# A nanobody against a Selenomonas PF13711 domain protein

The starting design was a 121-residue nanobody (VHH) set against a PF13711 domain protein from Selenomonas, whose sequence here may cover just one domain.

Target sequence: MVKSLPTWGELFGYRLFFWSNENDEPVHIHVCKGVPTPNATKIWIPPTGNPIVAHNHSGIPTKDLNRLLKGIAANKESIVYSWYQHFGRL

Starting nanobody: QVQLQESGGGLVQPGGSLRLSCAASGRTSGIYLMSWFRQAPGKEREFVAVALVLSGNTFYADSVQGRFTVSRDDAKNTVYLQMNSLKPEDTAVYYCAILKPAGPLYYKAYWGQGTQVTVSS

Numbering runs sequentially along each chain and follows no antibody scheme. Every structure and every effect on binding below was computed, and none was measured.

The nanobody lay along a target helix bearing K76, E77, V80, Y81 and Y84. Its CDR1 residue Y32 covered the first three, while CDR2 residues V53, L54 and S55 hydrogen-bonded to the target's E77. Binder residues L33, F47, V50, L52 and F59 surrounded the target's Y81.

CDR3 spanned the helix and the neighbouring target loops. Its L99 touched the target's Y84 and L90, its L105 and Y106 met the loop running from D24 to V27, and its Y107 sat between helix and loops, hydrogen-bonding to the target backbone at I45 and P46.

## CDR1 and CDR2 on the helix

The first design, L54->Y, left predicted binding about unchanged. The binder's L54 had rested against the target's E77 and hydrogen-bonded to it through its main chain, and tyrosine did both as well. A main-chain bond needs no particular side chain, which may explain the tolerance. The starting design was retained.

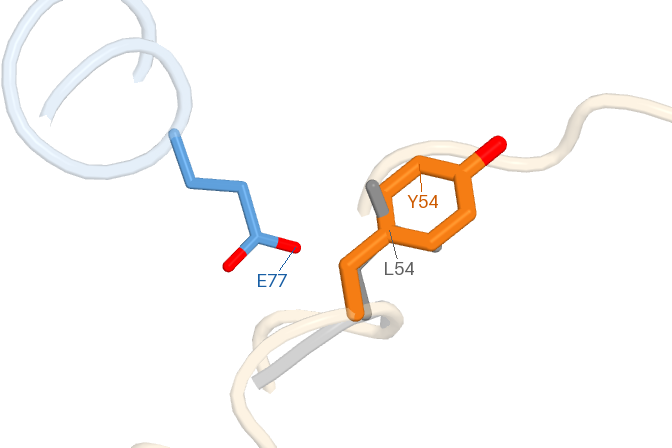
L54->Y beside the target's E77, with the old side chain in gray, the new one in orange and target residues in blue. These views use one predicted model apiece and draw its polar contacts as dashes; the description keeps to bonds found in a majority of the models.

Y32->L brought a predicted gain. In this CDR1 position, tyrosine had touched the target's K76, E77 and V80, whereas leucine kept only the last two. Elsewhere, the binder's A109 reached the target's L90. A compact, nonpolar side chain may fit better against V80 and the carbon stem of E77. This became the best design so far.

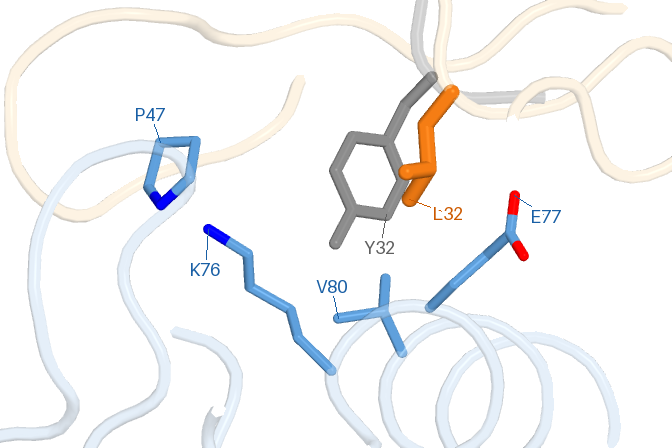
Y32->L with target residues P47, K76, E77 and V80.

L52->R + Y106->R produced a large predicted loss, and the complex could not be modelled reliably. Before the edits, the binder's L52 in CDR2 had lain against the target's E77 and Y81, and its Y106 in CDR3 against the target's P26. With no trustworthy new contacts, this design alone could not show which arginine was responsible. The pair was dropped.

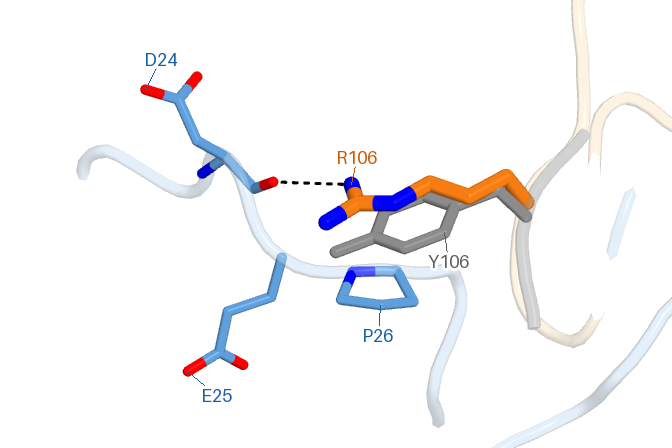
Y106->R near the target's D24, E25 and P26.

## CDR3 and the target loops

With P104->L + Y107->K came a large predicted loss, again without a dependable placement. The binder's P104 had only grazed the target's P46 and P47. Its Y107 had contacted V27, P46, P47, V80 and Y84 on the target and made two hydrogen bonds to its backbone. Lysine would bring a charge into that mostly nonpolar site, though removing a proline could also have altered the loop. Neither edit was kept.

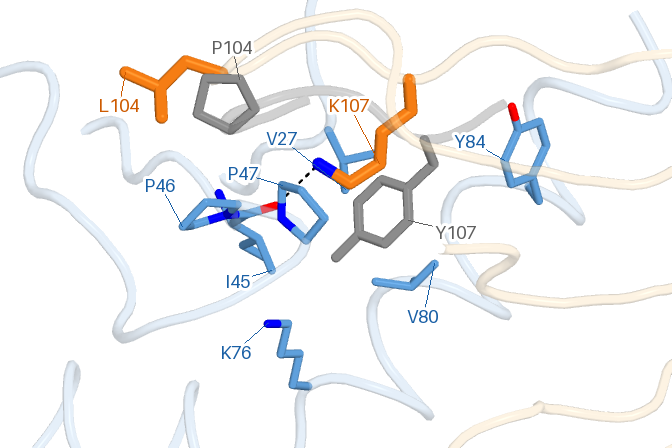
P104->L + Y107->K with target residues V27, I45, P46, P47, V80 and Y84.

On its own, Y106->R gave a predicted gain. In the best design so far, this tyrosine had touched only the target's P26. Arginine kept that contact and hydrogen-bonded to the target backbone at D24, while the binder's L105 reached the target's W44. A long, positive hydrogen-bond donor plausibly suits this acidic loop. The edit was carried forward, and it pointed to L52->R as the likely trouble in the earlier pair.

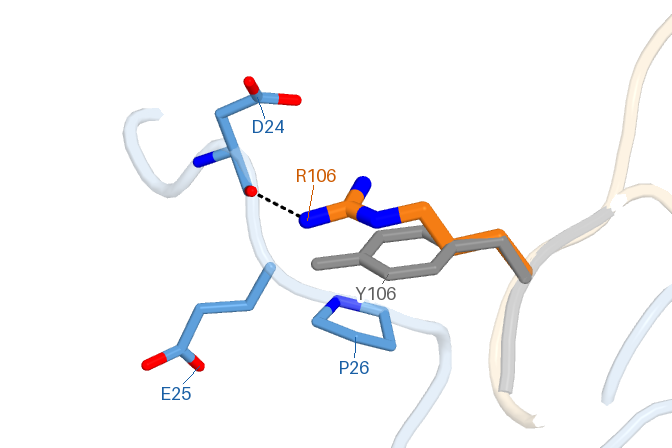
Y106->R beside the target loop residues D24, E25 and P26.

Y107->A led to a large predicted loss and left the nanobody's position uncertain. A methyl group could neither fill the space among the target's V27, P46, P47 and V80 nor replace the hydrogen bonds to its backbone. As a single edit, this suggested that the tyrosine anchored CDR3, and Y107 stayed.

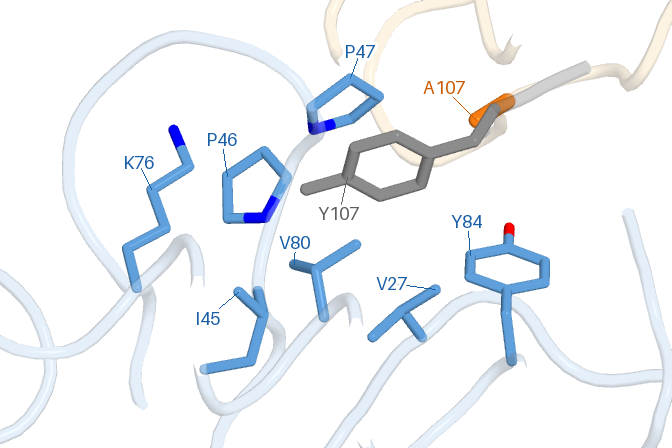
Y107->A among target residues V27, I45, P46, P47 and V80.

## Around the helix tyrosines and the target's C-terminus

For L52->K, the outcome was a large predicted loss. The binder's leucine had touched the target's E77 and Y81, but lysine kept only E77 and formed no salt bridge with it. The binder's L32 also lost its contacts with the helix, and L105 left the target's W44. A charge at this position seemed to unsettle the wider interface, and the edit was discarded.

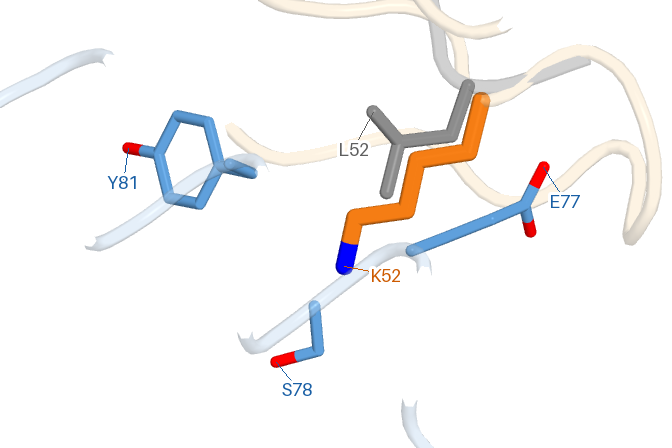
L52->K facing the target's E77, S78 and Y81.

L99->F + Y107->F also ended in a large predicted loss. The binder's F99 kept leucine's contact with the target's Y84 and added L90. F107 retained the tyrosine's nonpolar contacts and reached L90 too, but without a hydroxyl it lost the hydrogen bonds to the target backbone at I45 and P46. Those bonds are a plausible cause, although crowding by F99 could not be excluded. Both edits were set aside.

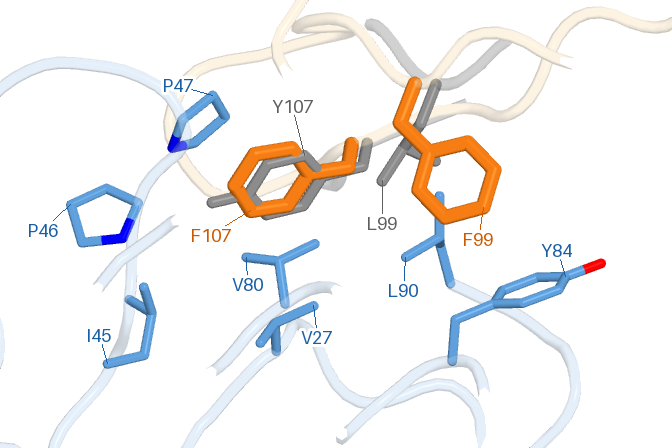
L99->F + Y107->F with target residues V27, I45, P46, P47, V80, Y84 and L90.

A predicted gain followed from L99->I. In the best design so far, this CDR3 leucine had touched only the target's Y84, and isoleucine added L90, the target's final residue. The binder's R106 and Y107 also engaged L90, while F37 and A109 let go of it and L52 left the target's Y81. Branching nearer the backbone may have helped CDR3 settle around the end of the target chain. I99 was carried forward.

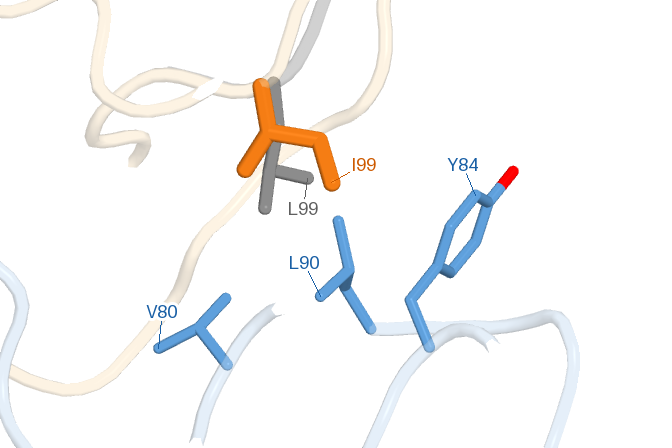
L99->I beside the target's V80, Y84 and L90.

L52->R, now made alone, caused a large predicted loss. Arginine kept leucine's contact with the target's E77 and added S78, but made no salt bridge. The binder's L33, F47 and F59 lost the target's V80, Y81 or Q85, which a new hydrogen bond from its W111 to the target's Y84 did not offset. Like lysine, arginine apparently disturbed the nonpolar cluster on the helix, so L52 remained.

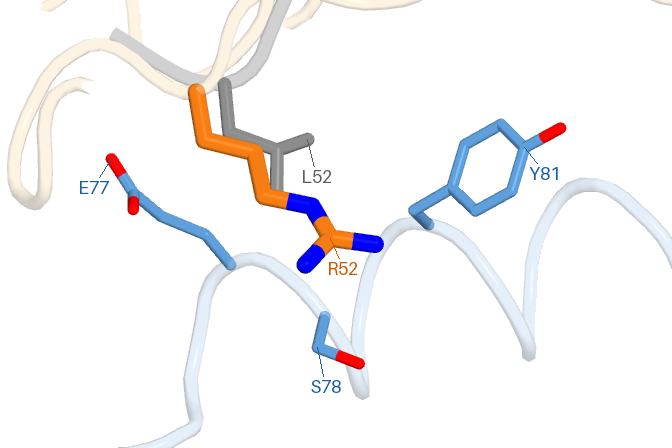
L52->R with the target's E77, S78 and Y81.

## The CDR3 tip and the rim of the interface

G103->R resulted in a predicted loss. Both glycine and arginine merely brushed the target's P47, so direct contacts explained little. The binder's nearby L105, however, lost the target's P26 and P46. Glycine permits backbone angles that other residues resist, and replacing it may have reshaped the loop. The edit was not kept.

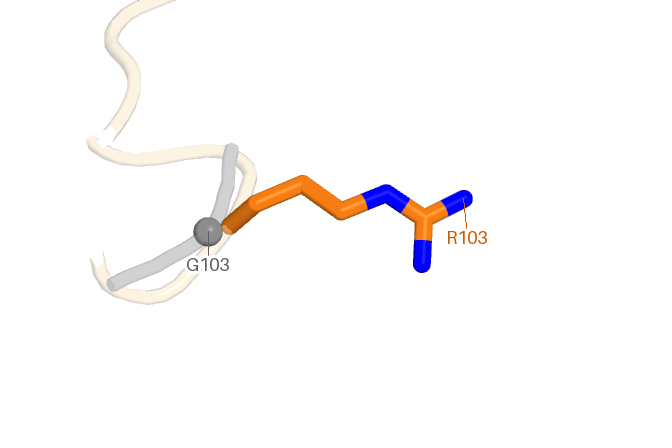
G103->R, with no target residue close enough to be drawn.

The pair I99->L + R106->D gave a large predicted loss. The binder's L99 still touched the target's Y84 and L90. R106 had by now held a salt bridge to the target's D24 and hydrogen bonds to its backbone at D24 and L90, all of which aspartate lost. A short acid beside an acidic loop was a likely cause, but the pair also undid the favourable isoleucine edit. It was dropped.

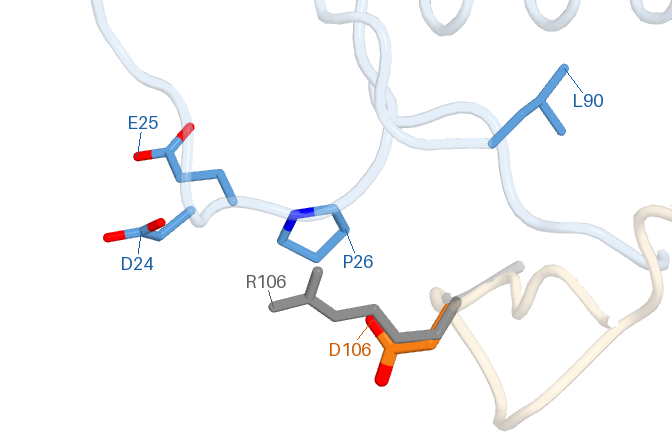
R106->D near the target's D24, E25, P26 and L90.

S55->R made no appreciable difference to predicted binding. This CDR2 serine had hydrogen-bonded to the target's E77 through both main chain and side chain. Arginine kept the main-chain bond and used its side chain to reach the target backbone at A74. One bond seemed to compensate for the other, and the best design so far kept S55.

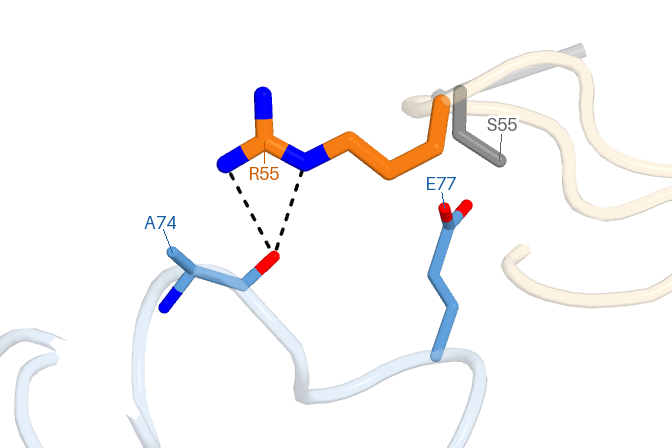
S55->R beside the target's A74 and E77.

## Between the helix and the loops

Y107->V brought a large predicted loss, with no credible arrangement of the two proteins. The binder's tyrosine had touched the target's V27, P46, P47, V80 and L90. Valine is hydrophobic, but it is much shorter and has no hydroxyl to offer the target backbone. Nonpolar character alone appeared insufficient, and Y107 was retained.

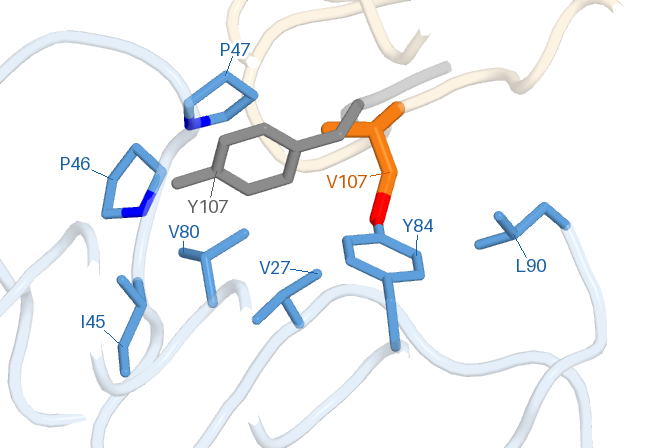
Y107->V among target residues V27, I45, P46, P47, V80 and L90.

A large predicted loss came from L32->H. The binder's leucine had rested on the target's E77 and V80, whereas histidine left both, touching the target's P47 and hydrogen-bonding to its backbone. Since leucine had also outperformed tyrosine, the helix probably favoured an aliphatic partner here over a ring with polar atoms. L32 stayed.

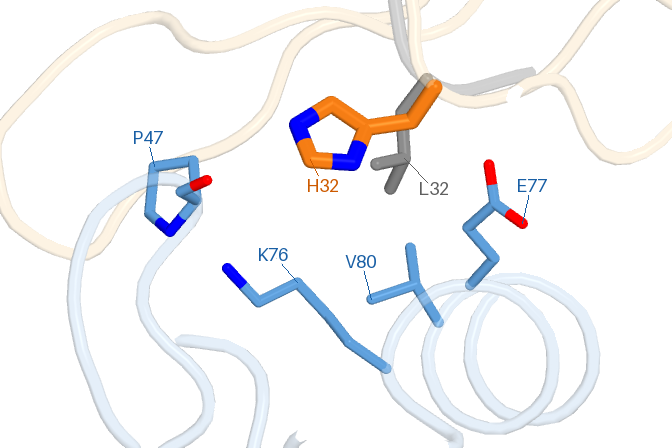
L32->H with target residues P47, K76, E77 and V80.

P104->K + R106->G yielded a large predicted loss. The binder's K104, like the proline, only skimmed the target's P46 and P47. G106 gave up arginine's salt bridge, its hydrogen bonds and its contact with the target's P26. Those losses could account for the result, but both edits may also have loosened CDR3, so their effects could not be separated. Neither was kept.

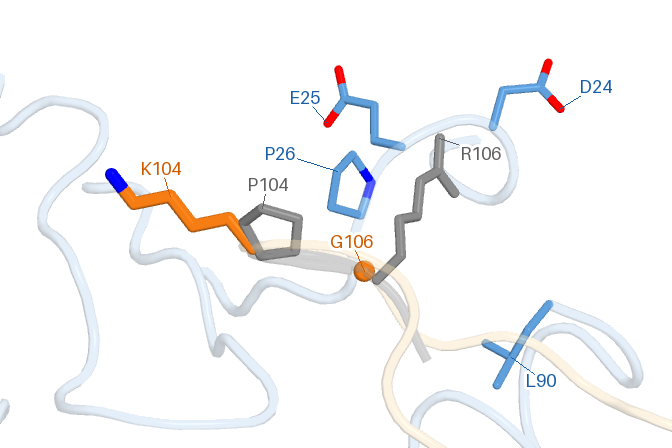
P104->K + R106->G near the target's D24, E25, P26 and L90.

## The flanks of CDR3

I99->R registered a predicted loss. Arginine kept isoleucine's contact with the target's Y84 but not with L90, and the binder's R106 lost its salt bridge to the target's D24. A long, charged side chain probably fitted this nonpolar spot less well and disturbed the rest of the loop. I99 remained.

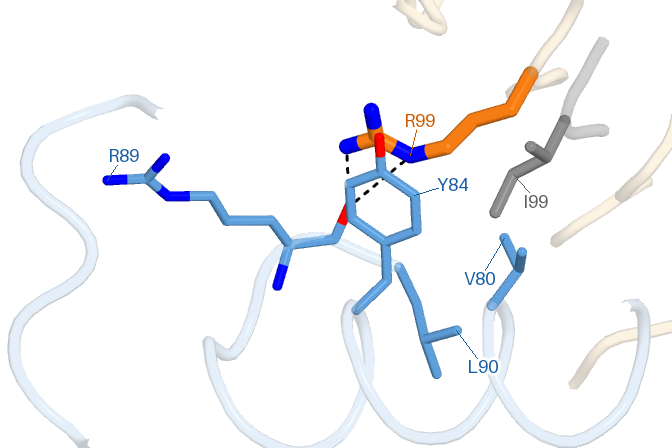
I99->R with target residues V80, Y84, R89 and L90.

L105->W + A109->D produced a predicted gain. The binder's L105 had touched the target's P26 and P46, and the broader tryptophan also reached the strand residues W44 and I52. A109 had scarcely met the target's Y84, whereas aspartate lay against it and formed a hydrogen bond. Either the added nonpolar surface or the new bond could have helped, and as neither edit was tried alone, both were carried forward together.

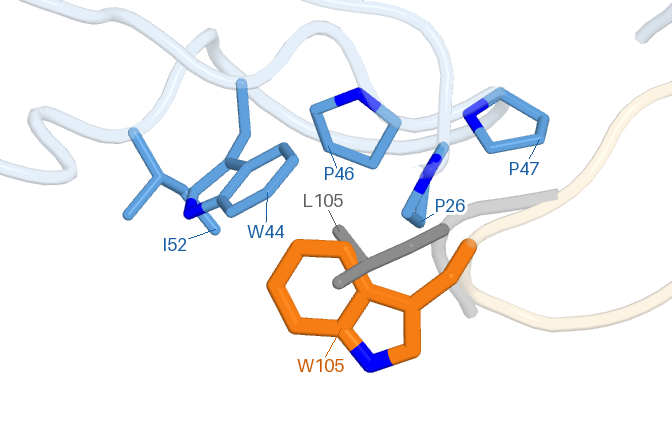
L105->W with target residues P26, W44, P46, P47 and I52.

## The complete interface

That design was the best overall, combining Y32->L + L99->I + L105->W + Y106->R + A109->D. It showed a large predicted gain over the start, and its interface was modelled with confidence.

Final nanobody: QVQLQESGGGLVQPGGSLRLSCAASGRTSGILLMSWFRQAPGKEREFVAVALVLSGNTFYADSVQGRFTVSRDDAKNTVYLQMNSLKPEDTAVYYCAIIKPAGPWRYKDYWGQGTQVTVSS

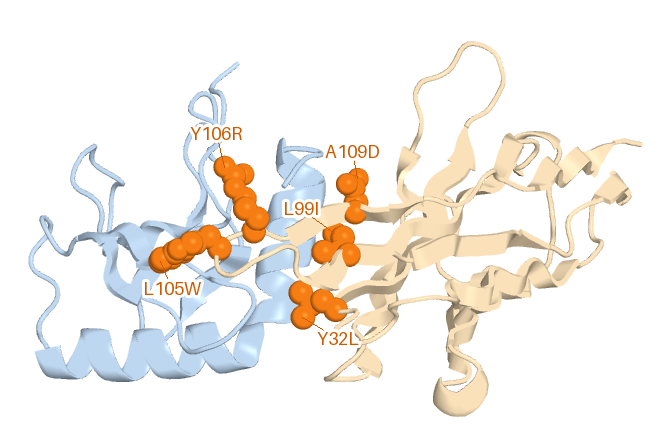
The whole final complex, with the target in pale blue, the binder in pale orange and side chains that differ from the start as orange spheres.

## What the predictions favoured against this target

In CDR3, the predictions favoured tyrosine at binder position 107, with its ring among the target's V27, P46, P47 and V80 and its hydroxyl on the target backbone. They preferred arginine at 106, facing the target's acidic loop, and isoleucine at 99, against the target's Y84 and L90. Tryptophan at 105 and aspartate at 109 were supported as a pair.

Along the target helix, they favoured leucines at binder positions 32 and 52, with CDR2 main-chain hydrogen bonds to the target's E77. Binder position 54 tolerated tyrosine and 55 tolerated arginine. The binder's L33, F47, V50 and F59 surrounded the target's Y81 but were never edited, so their preferences remained untested.

The predictions argued against small side chains at binder position 107, histidine at 32, and arginine at 99 or in place of G103. Lysine or phenylalanine at 107 and aspartate or glycine at 106 also fared badly, though only in paired edits. Positive charge at binder position 52 was strongly disfavoured despite the target's adjacent E77, a reminder that a nearby opposite charge does not guarantee a salt bridge.